# Side-chain swaps in a nanobody directed at a Geminicoccus response regulator

A phenylalanine projects from a helix of the target, a response regulator from Geminicoccus, amid aliphatic and acidic side chains and beside a loop with exposed backbone. Each step below alters a nanobody modelled against this site. Nothing here is measured experimentally: all structures and effects on binding are computed predictions.

Target sequence: MRTTGRSTWLEGARVFIADDEVLIAFDLEATFQSVGAQVVGPWFTLPEALASAQRDHIDVAVLDFRLGTETTEPVAHLLMKRQIPFLFYSGQRLPELLSCRGHVLVEKPAMNDCLVQAVARLMPSP

Starting nanobody: QVQLQESGGGLEQPGGSLRLSCATSGVISGIRATGWYRQAPGKQRELVATFLSDGRTEYADFVEGRFTISRDNAKNTVYLQMNGLRPEDTAVYYCHAAVRRPGRPYSEHYWGQGTQVTVSS

In silico complex, binder last:
């Protein structure tokens, strides 16, 4: 019988990260690697994020709402079409249009355990 | 493989200056960021400054304008000019590079051996 904790379900998972603040992006990368995930990215610009979201194998995604002056809405829409779950990790309130399946807002800064659990809750059960 | 070699650490007085150097060598194509982290005893390693391949720079808030990161492309070397040193800046400073290889969706991270910076009171 498995425990109810979901953080172990990120072992081997490919976690996509898009965030243009390098300090935050690399901290996120280290956080998910510490629980056994592989990080896709991190991506600092919208063109990079879109190219990766189009072609790469991704199990779950963590998106800042903004990359520079642009939003990650195009990335979110592409992930939804691919049925890839995601959440937003942002210091801004999100528009209601992005409240579809996979919408979770985690405000910056968040404790690493809190963010890991939020991402793990998006993963399907093994 | 990317190799990173730091130099320039040492002992300094409050208000003093040091310049750290990080020479990069090996397979350096695909470097997306080169920068400096520091780790004081009992603390987590933290980003100090980074130089992105597109020319942008980022600094941690605690730098407060006292440090400047720069790159000499001809020498494949990144510098951290540290002015206005404080006792709180005492730490081992590590050069870091993040590399993306063609066809790979993940980053490879390389670290130098570290150089000690000590600011006495």
């Amino acid at each position: 019988m498995r425990t109810t904790g979901r953080s172990t379900w990120l072992e081997g998972a490919r976690v996509f990260i898009a965030d243009d603040e390098v300090l935050i992006a690399f901290d996120l990368e280290a956080t998910f690697q510490s629980v056994g995930a592989q990080v896709v990215g991190p991506w600092f610009t919208l063109p990079e994020a879109l190219a990766s979201a189009q072609r790469d194998h991704i199990d779950v995604a963590v998106l800042d709402f903004r990359l520079g002056t642009e939003t990650t809405e195009p990335v979110a829409h592409l992930l939804m079409k691919r049925q890839i779950p995601f959440l937003f990790y942002s210091g801004q309130r999100l528009p209601e249009l992005l409240s579809c399946r996979g919408h979770v807002l985690v405000e910056k800064p968040a404790m690493n355990d809190c963010l890991v659990q939020a991402v793990a809750r998006l993963m399907p059960s093994p | 493989q990317v190799q990173l070699q730091e130099s320039g650490g040492g002992l300094e007085q409050p208000g003093g200056s040091l310049r750290l150097s990080c020479a990069t060598s090996g397979v350096i194509s695909g470097i997306r960021a080169t920068g400096w982290y520091r780790q004081a005893p009992g603390k987590q390693r933290e980003l100090v400054a980074t130089f992105l391949s597109d020319g942008r720079t980022e600094y941690a808030d605690f730098v407060e304008g006292r440090f400047t990161i720069s790159r000499d492309n001809a020498k494949n070397t990144v510098y951290l000019q540290m002015n206005g040193l404080r006792p709180e800046d005492t730490a081992v400073y590590y050069c870091h590079a993040a590399v993306r290889r063609p066809g790979r969706p993940y980053s490879e991270h390389y670290w130098g051996q570290g150089t000690q910076v000590t600011v006495s009171s």

Numbering is sequential along each chain and follows no antibody scheme. At the start, binder A33, H96, A98 and H109 surround the phenylalanine, target F26. CDR2 covers target V22, while CDR1 and CDR3 meet the target loop running from G41 to F44.

## 1. R56S

For the R56S variant, predicted affinity falls relative to the starting design. The CDR2 arginine only grazes target D20 and F44, yet with serine the nanobody cannot be placed reliably. Such light contacts explain little, although a positive charge may be useful near the acidic D20. Arginine stays.

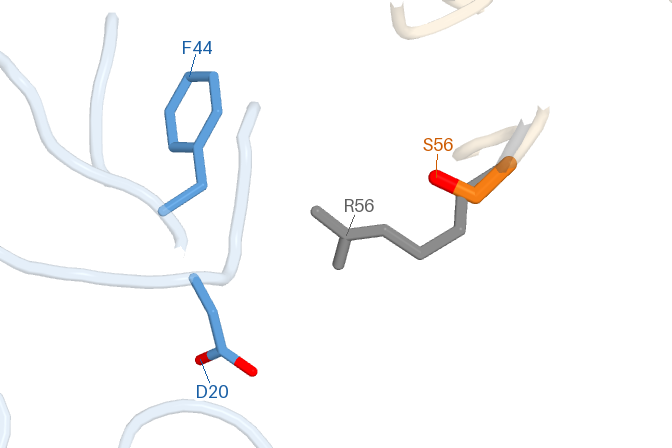
R56S laid onto the earlier design's pose, with the old side chain in gray, the new one in orange, and target D20 and F44 in blue. Only one of the repeated predictions is pictured each time, with dashes for its possible hydrogen bonds; the text follows the consensus of the predictions, so the two can differ.

## 2. L52E

The L52E swap hurts predicted binding severely and is dropped. Leucine in CDR2 rests against target V22, whereas the glutamate variant has no dependable docking arrangement. A carboxylate is probably costly to bury against valine, especially with target D20 and E21 nearby.

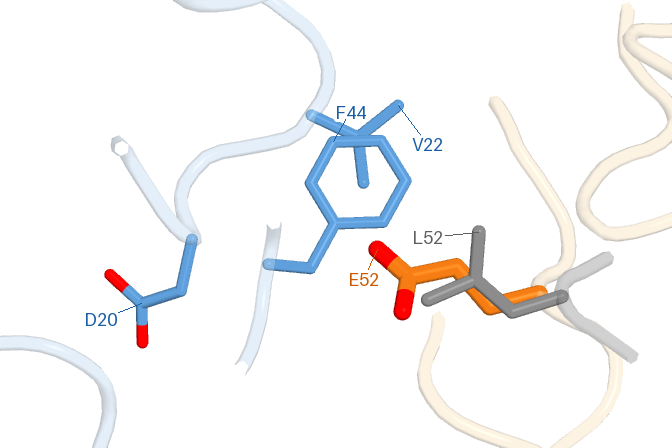
L52E with target D20, V22 and F44.

## 3. Y106R

Y106R is worth a look because it impairs modelled binding. The CDR3 tyrosine makes only marginal contact with target V39 and G41, and the arginine variant's position on the target is uncertain. The contacts leave the cause open; the ring may help shape CDR3. The starting design remains the best so far.

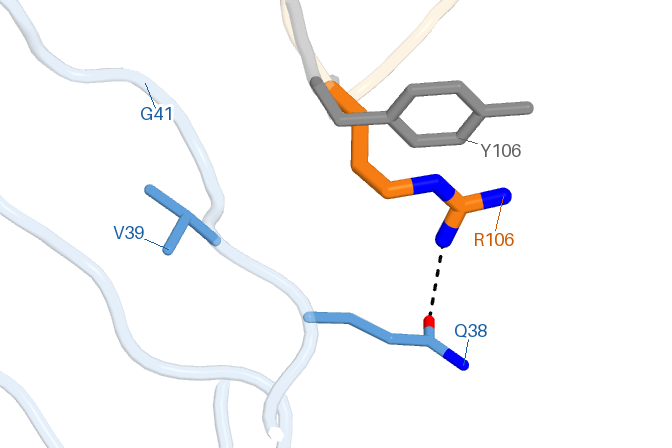
Y106R with target Q38, V39 and G41.

## 4. H96G

For the H96G variant, computed affinity drops. Histidine at the base of CDR3 lies against target F26, and with glycine no convincing complex emerges. Removing the side chain plausibly uncovers part of the phenyl ring and may also loosen the loop, so histidine stays.

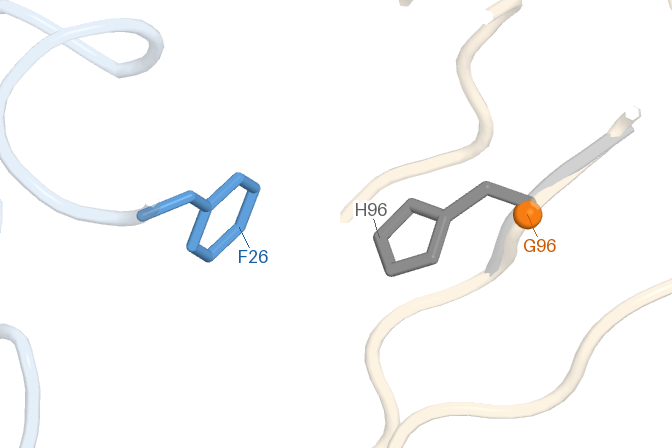
H96G laid onto the earlier design's pose, with target F26.

## 5. E58Q

The E58Q swap helps predicted binding. In CDR2, glutamate sits against target E21 and V22 and hydrogen-bonds to the backbone of V22 and L23. Glutamine bonds to the backbone of target D20 and V22. Elsewhere, binder R56 settles against D20, and binder R32 loses its bond to the backbone of target P42.

A neutral amide can both donate and accept hydrogen bonds, which probably suits this acidic loop better than another negative charge. The variant becomes the best design so far.

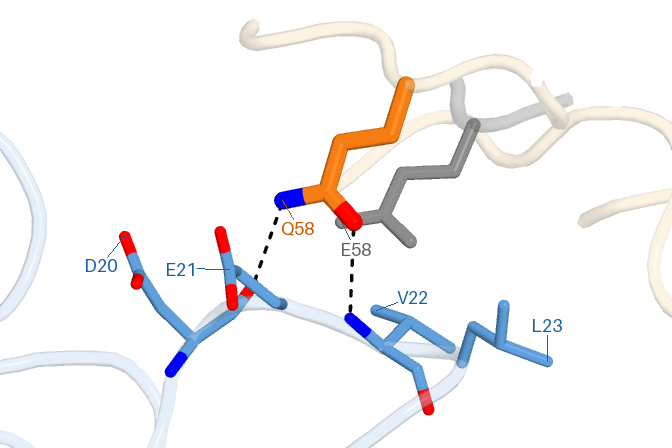
E58Q with target D20, E21, V22 and L23.

## 6. H96N

H96N merits attention because it weakens predicted binding. Histidine leans on target F26, but asparagine makes no lasting contact with the target. Together with the glycine result, this suggests that the position needs the reach and flat surface of a ring, which polarity alone cannot replace. The swap is set aside.

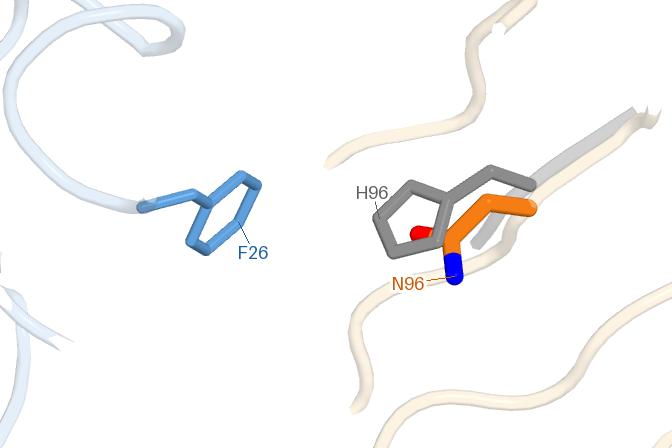
H96N with target F26.

## 7. R32Q and P105W

For the variant carrying R32Q and P105W, predicted affinity rises above that of the best design so far. In CDR1, glutamine keeps arginine's contact with target F44 but gives up the salt bridge to target E48. In CDR3, tryptophan preserves proline's main-chain hydrogen bond with target G41 and spreads over the target strand residues R14, Q38, V39 and V40. Binder R100 also gains packing against G41 and bonds to the backbone of target G41 and P42.

The added surface or the new bonds could contribute, but this step cannot assign credit to either swap. Both are carried forward.

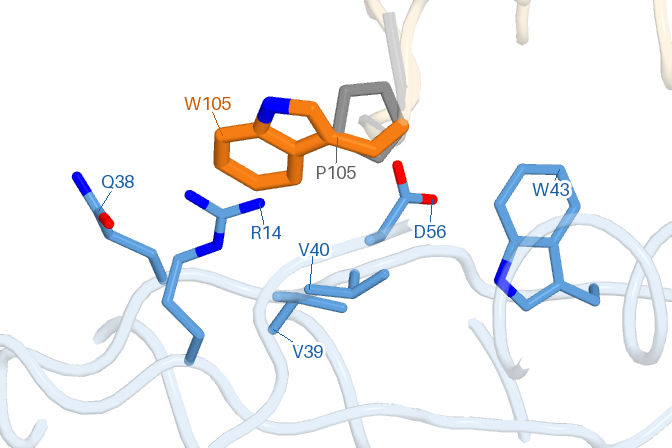
P105W with target R14, Q38, V39, V40, W43 and D56.

## 8. W105K

The W105K swap hurts computed binding. Lysine keeps the main-chain bond to target G41 and the contact with V40, and reaches target D56, but loses tryptophan's contacts with R14, Q38 and V39. A flexible, positive side chain may be a poor match for a patch containing valines and an arginine. Tryptophan stays.

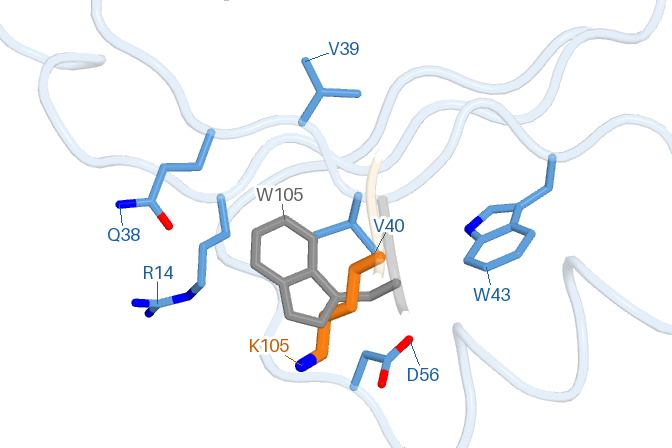
W105K with target R14, Q38, V39, V40, W43 and D56.

## 9. R100Q

R100Q is worth noting because it leaves predicted binding about the same. Like arginine, glutamine at this CDR3 position touches target W43 and bonds to the backbone of P42, although it lacks the contacts with G41. Meanwhile, binder L52 meets target F44 and binder W105 meets target D56. The positive charge appears dispensable, or the new contacts compensate. The best design so far keeps arginine.

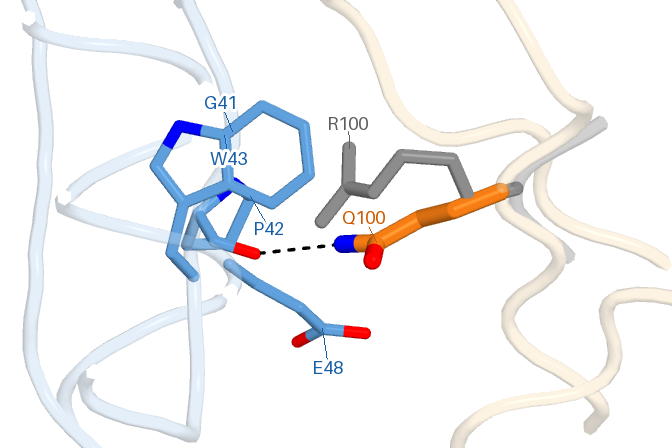
R100Q with target G41, P42, W43 and E48.

## 10. D54R

For the D54R variant, expected affinity declines. The CDR2 aspartate just brushes target T45, and arginine finds no stable partner, so the contacts do not account for the loss. Aspartate often stabilizes tight turns and might do so here. It is retained.

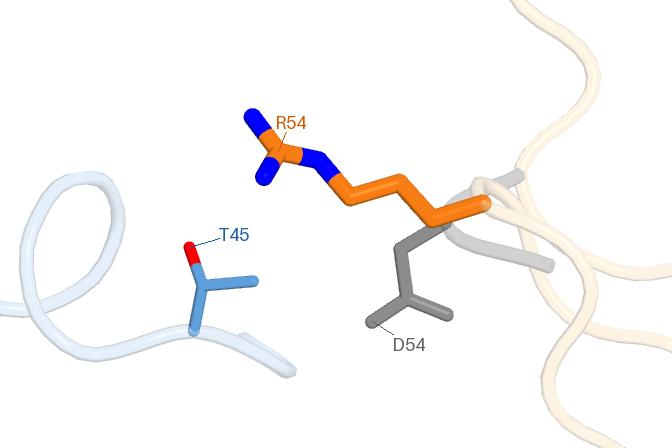
D54R with target T45.

## 11. S107L

The S107L swap helps modelled binding. Serine in CDR3 forms a main-chain hydrogen bond with target G41, whereas leucine nestles against target F26 and P42. Binder R100 also loses its bond and packing with G41. Covering the two nonpolar rings apparently outweighs the lost hydrogen bonds. This variant is now the best design so far.

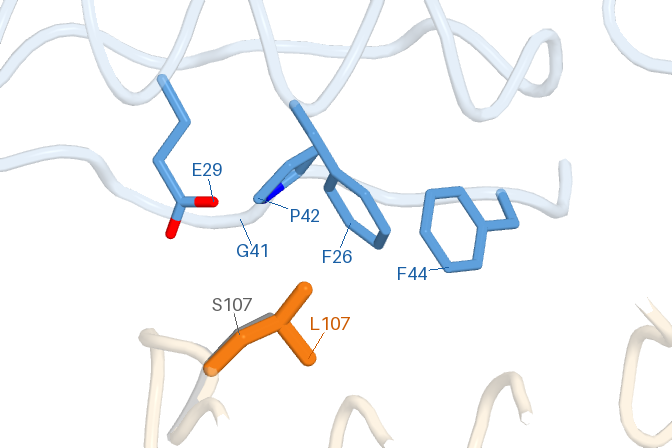
S107L with target F26, E29, G41, P42 and F44.

## 12. R104W and L107N

The pairing of R104W and L107N deserves a look because it impairs predicted binding. At CDR3 position 104, arginine and tryptophan alike only skim target W43. At 107, asparagine trades leucine's close fit against target F26 and P42 for glancing contact with these residues and G41. Binder L52 gains contact with target F44 and binder R100 forms a salt bridge with target E48, while binder Q58 loses its packing against target E21.

Lost nonpolar packing at 107 is a plausible cause, but neither swap is tested alone. Both are discarded.

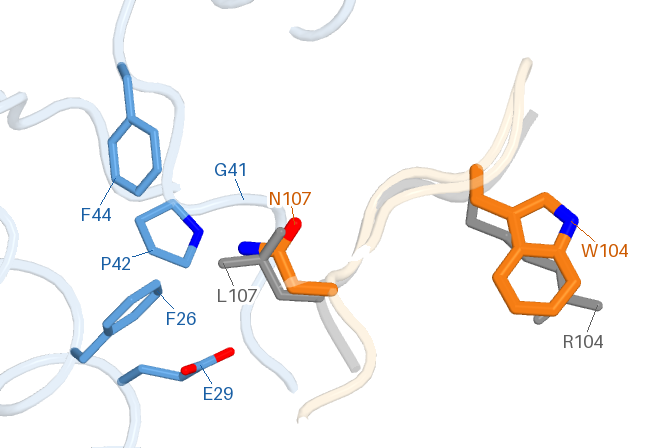
L107N and R104W with target F26, E29, G41, P42 and F44.

## 13. H109F

For the H109F variant, predicted affinity falls below that of the best design so far. Both rings at this CDR3 position lie against target F26 and E29, but only histidine hydrogen-bonds to E29. A compact, polar ring seems better suited to this boundary between aromatic and acidic surface. Histidine stays.

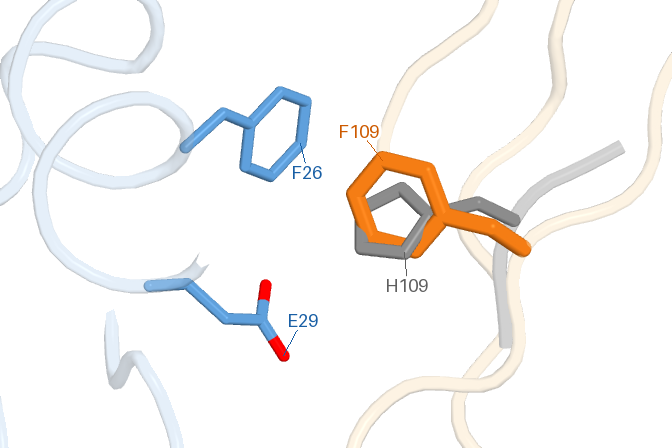
H109F with target F26 and E29.

## 14. H109Y

The H109Y swap hurts computed binding and is not kept. Tyrosine reproduces histidine's packing against target F26 and E29 and also hydrogen-bonds to E29, yet binder L107 loses contact with F26. The bond alone therefore seems insufficient. Both replacements are larger than histidine and may fit less well around F26.

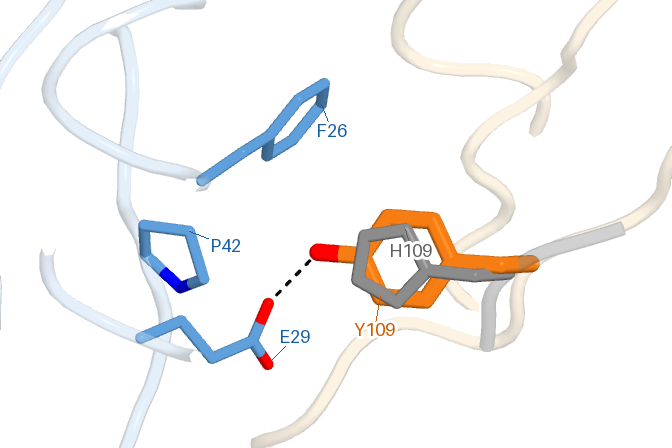
H109Y with target F26, E29 and P42.

## 15. W105P

W105P is worth examining because it scarcely moves predicted binding. Restoring proline removes the packing against target R14, Q38, V39 and V40 but preserves the main-chain bond to G41. Tryptophan's broad contact thus appears optional, and lysine's penalty more likely reflects its charge or flexibility. R32Q may have mattered in step 7, although the addition of L107 since then prevents a clean comparison. The best design so far keeps tryptophan.

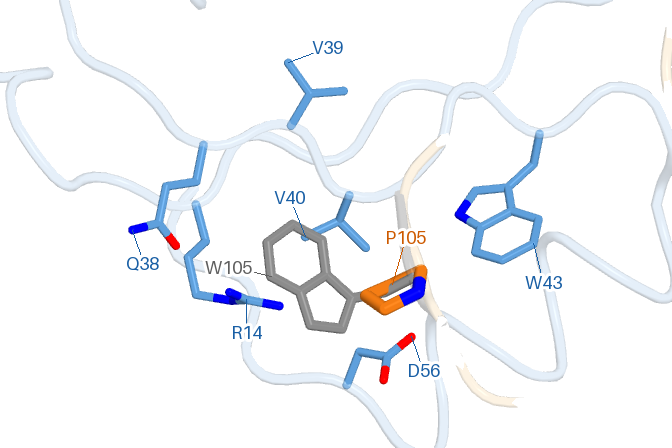
W105P with target R14, Q38, V39, V40, W43 and D56.

## 16. L52A

For the L52A variant, predicted affinity stays about level. Alanine hardly reaches target V22, against which leucine rests. Binder A33 gains contact with target F26, binder R56 bonds to the backbone of target D20, and binder Q58 shifts a backbone bond from target D20 to L23. These adjustments may offset the smaller side chain. The result suggests that glutamate's penalty in step 2 comes mainly from its charge. Leucine is retained.

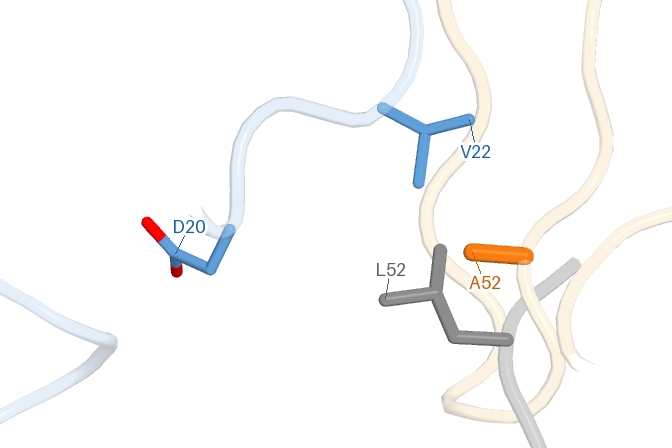
L52A with target D20 and V22.

## What the target wants from a binder

The best design overall comes from step 11 and carries R32Q, E58Q, P105W and S107L. It is predicted to bind far better than the starting nanobody, and its interface is modelled with confidence.

Final nanobody: QVQLQESGGGLEQPGGSLRLSCATSGVISGIQATGWYRQAPGKQRELVATFLSDGRTQYADFVEGRFTISRDNAKNTVYLQMNGLRPEDTAVYYCHAAVRRPGRWYLEHYWGQGTQVTVSS

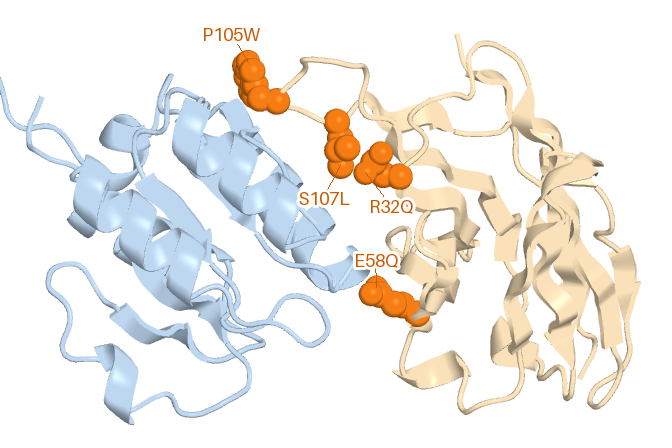
The whole final complex, with the target in pale blue, the binder in pale orange, and side chains that differ from the start as orange spheres.

The predictions favor a close fit around target F26, supplied by binder H96, A98, L107 and H109. Histidine is preferred to the smaller residues tried at 96 and the larger rings tried at 109, where it also bonds to target E29. At 107, a nonpolar side chain spanning target F26 and P42 does best.

Near target D20 to L23, the predictions favor a neutral amide at binder position 58 and arginine at 56, which forms a salt bridge with D20 in the final model. Binder L47, T50 and L52 cover the aliphatic residues there, with alanine also tolerated at 52. Along the target loop from G41 to F44, binder Q32 contacts F44, position 100 accepts arginine or glutamine, and position 105 bonds through its main chain as either tryptophan or proline.

The predictions argue against negative charge at binder positions 52 and 58, against lysine at 105, and against arginine in place of D54 or Y106, even though those two residues hardly touch the target.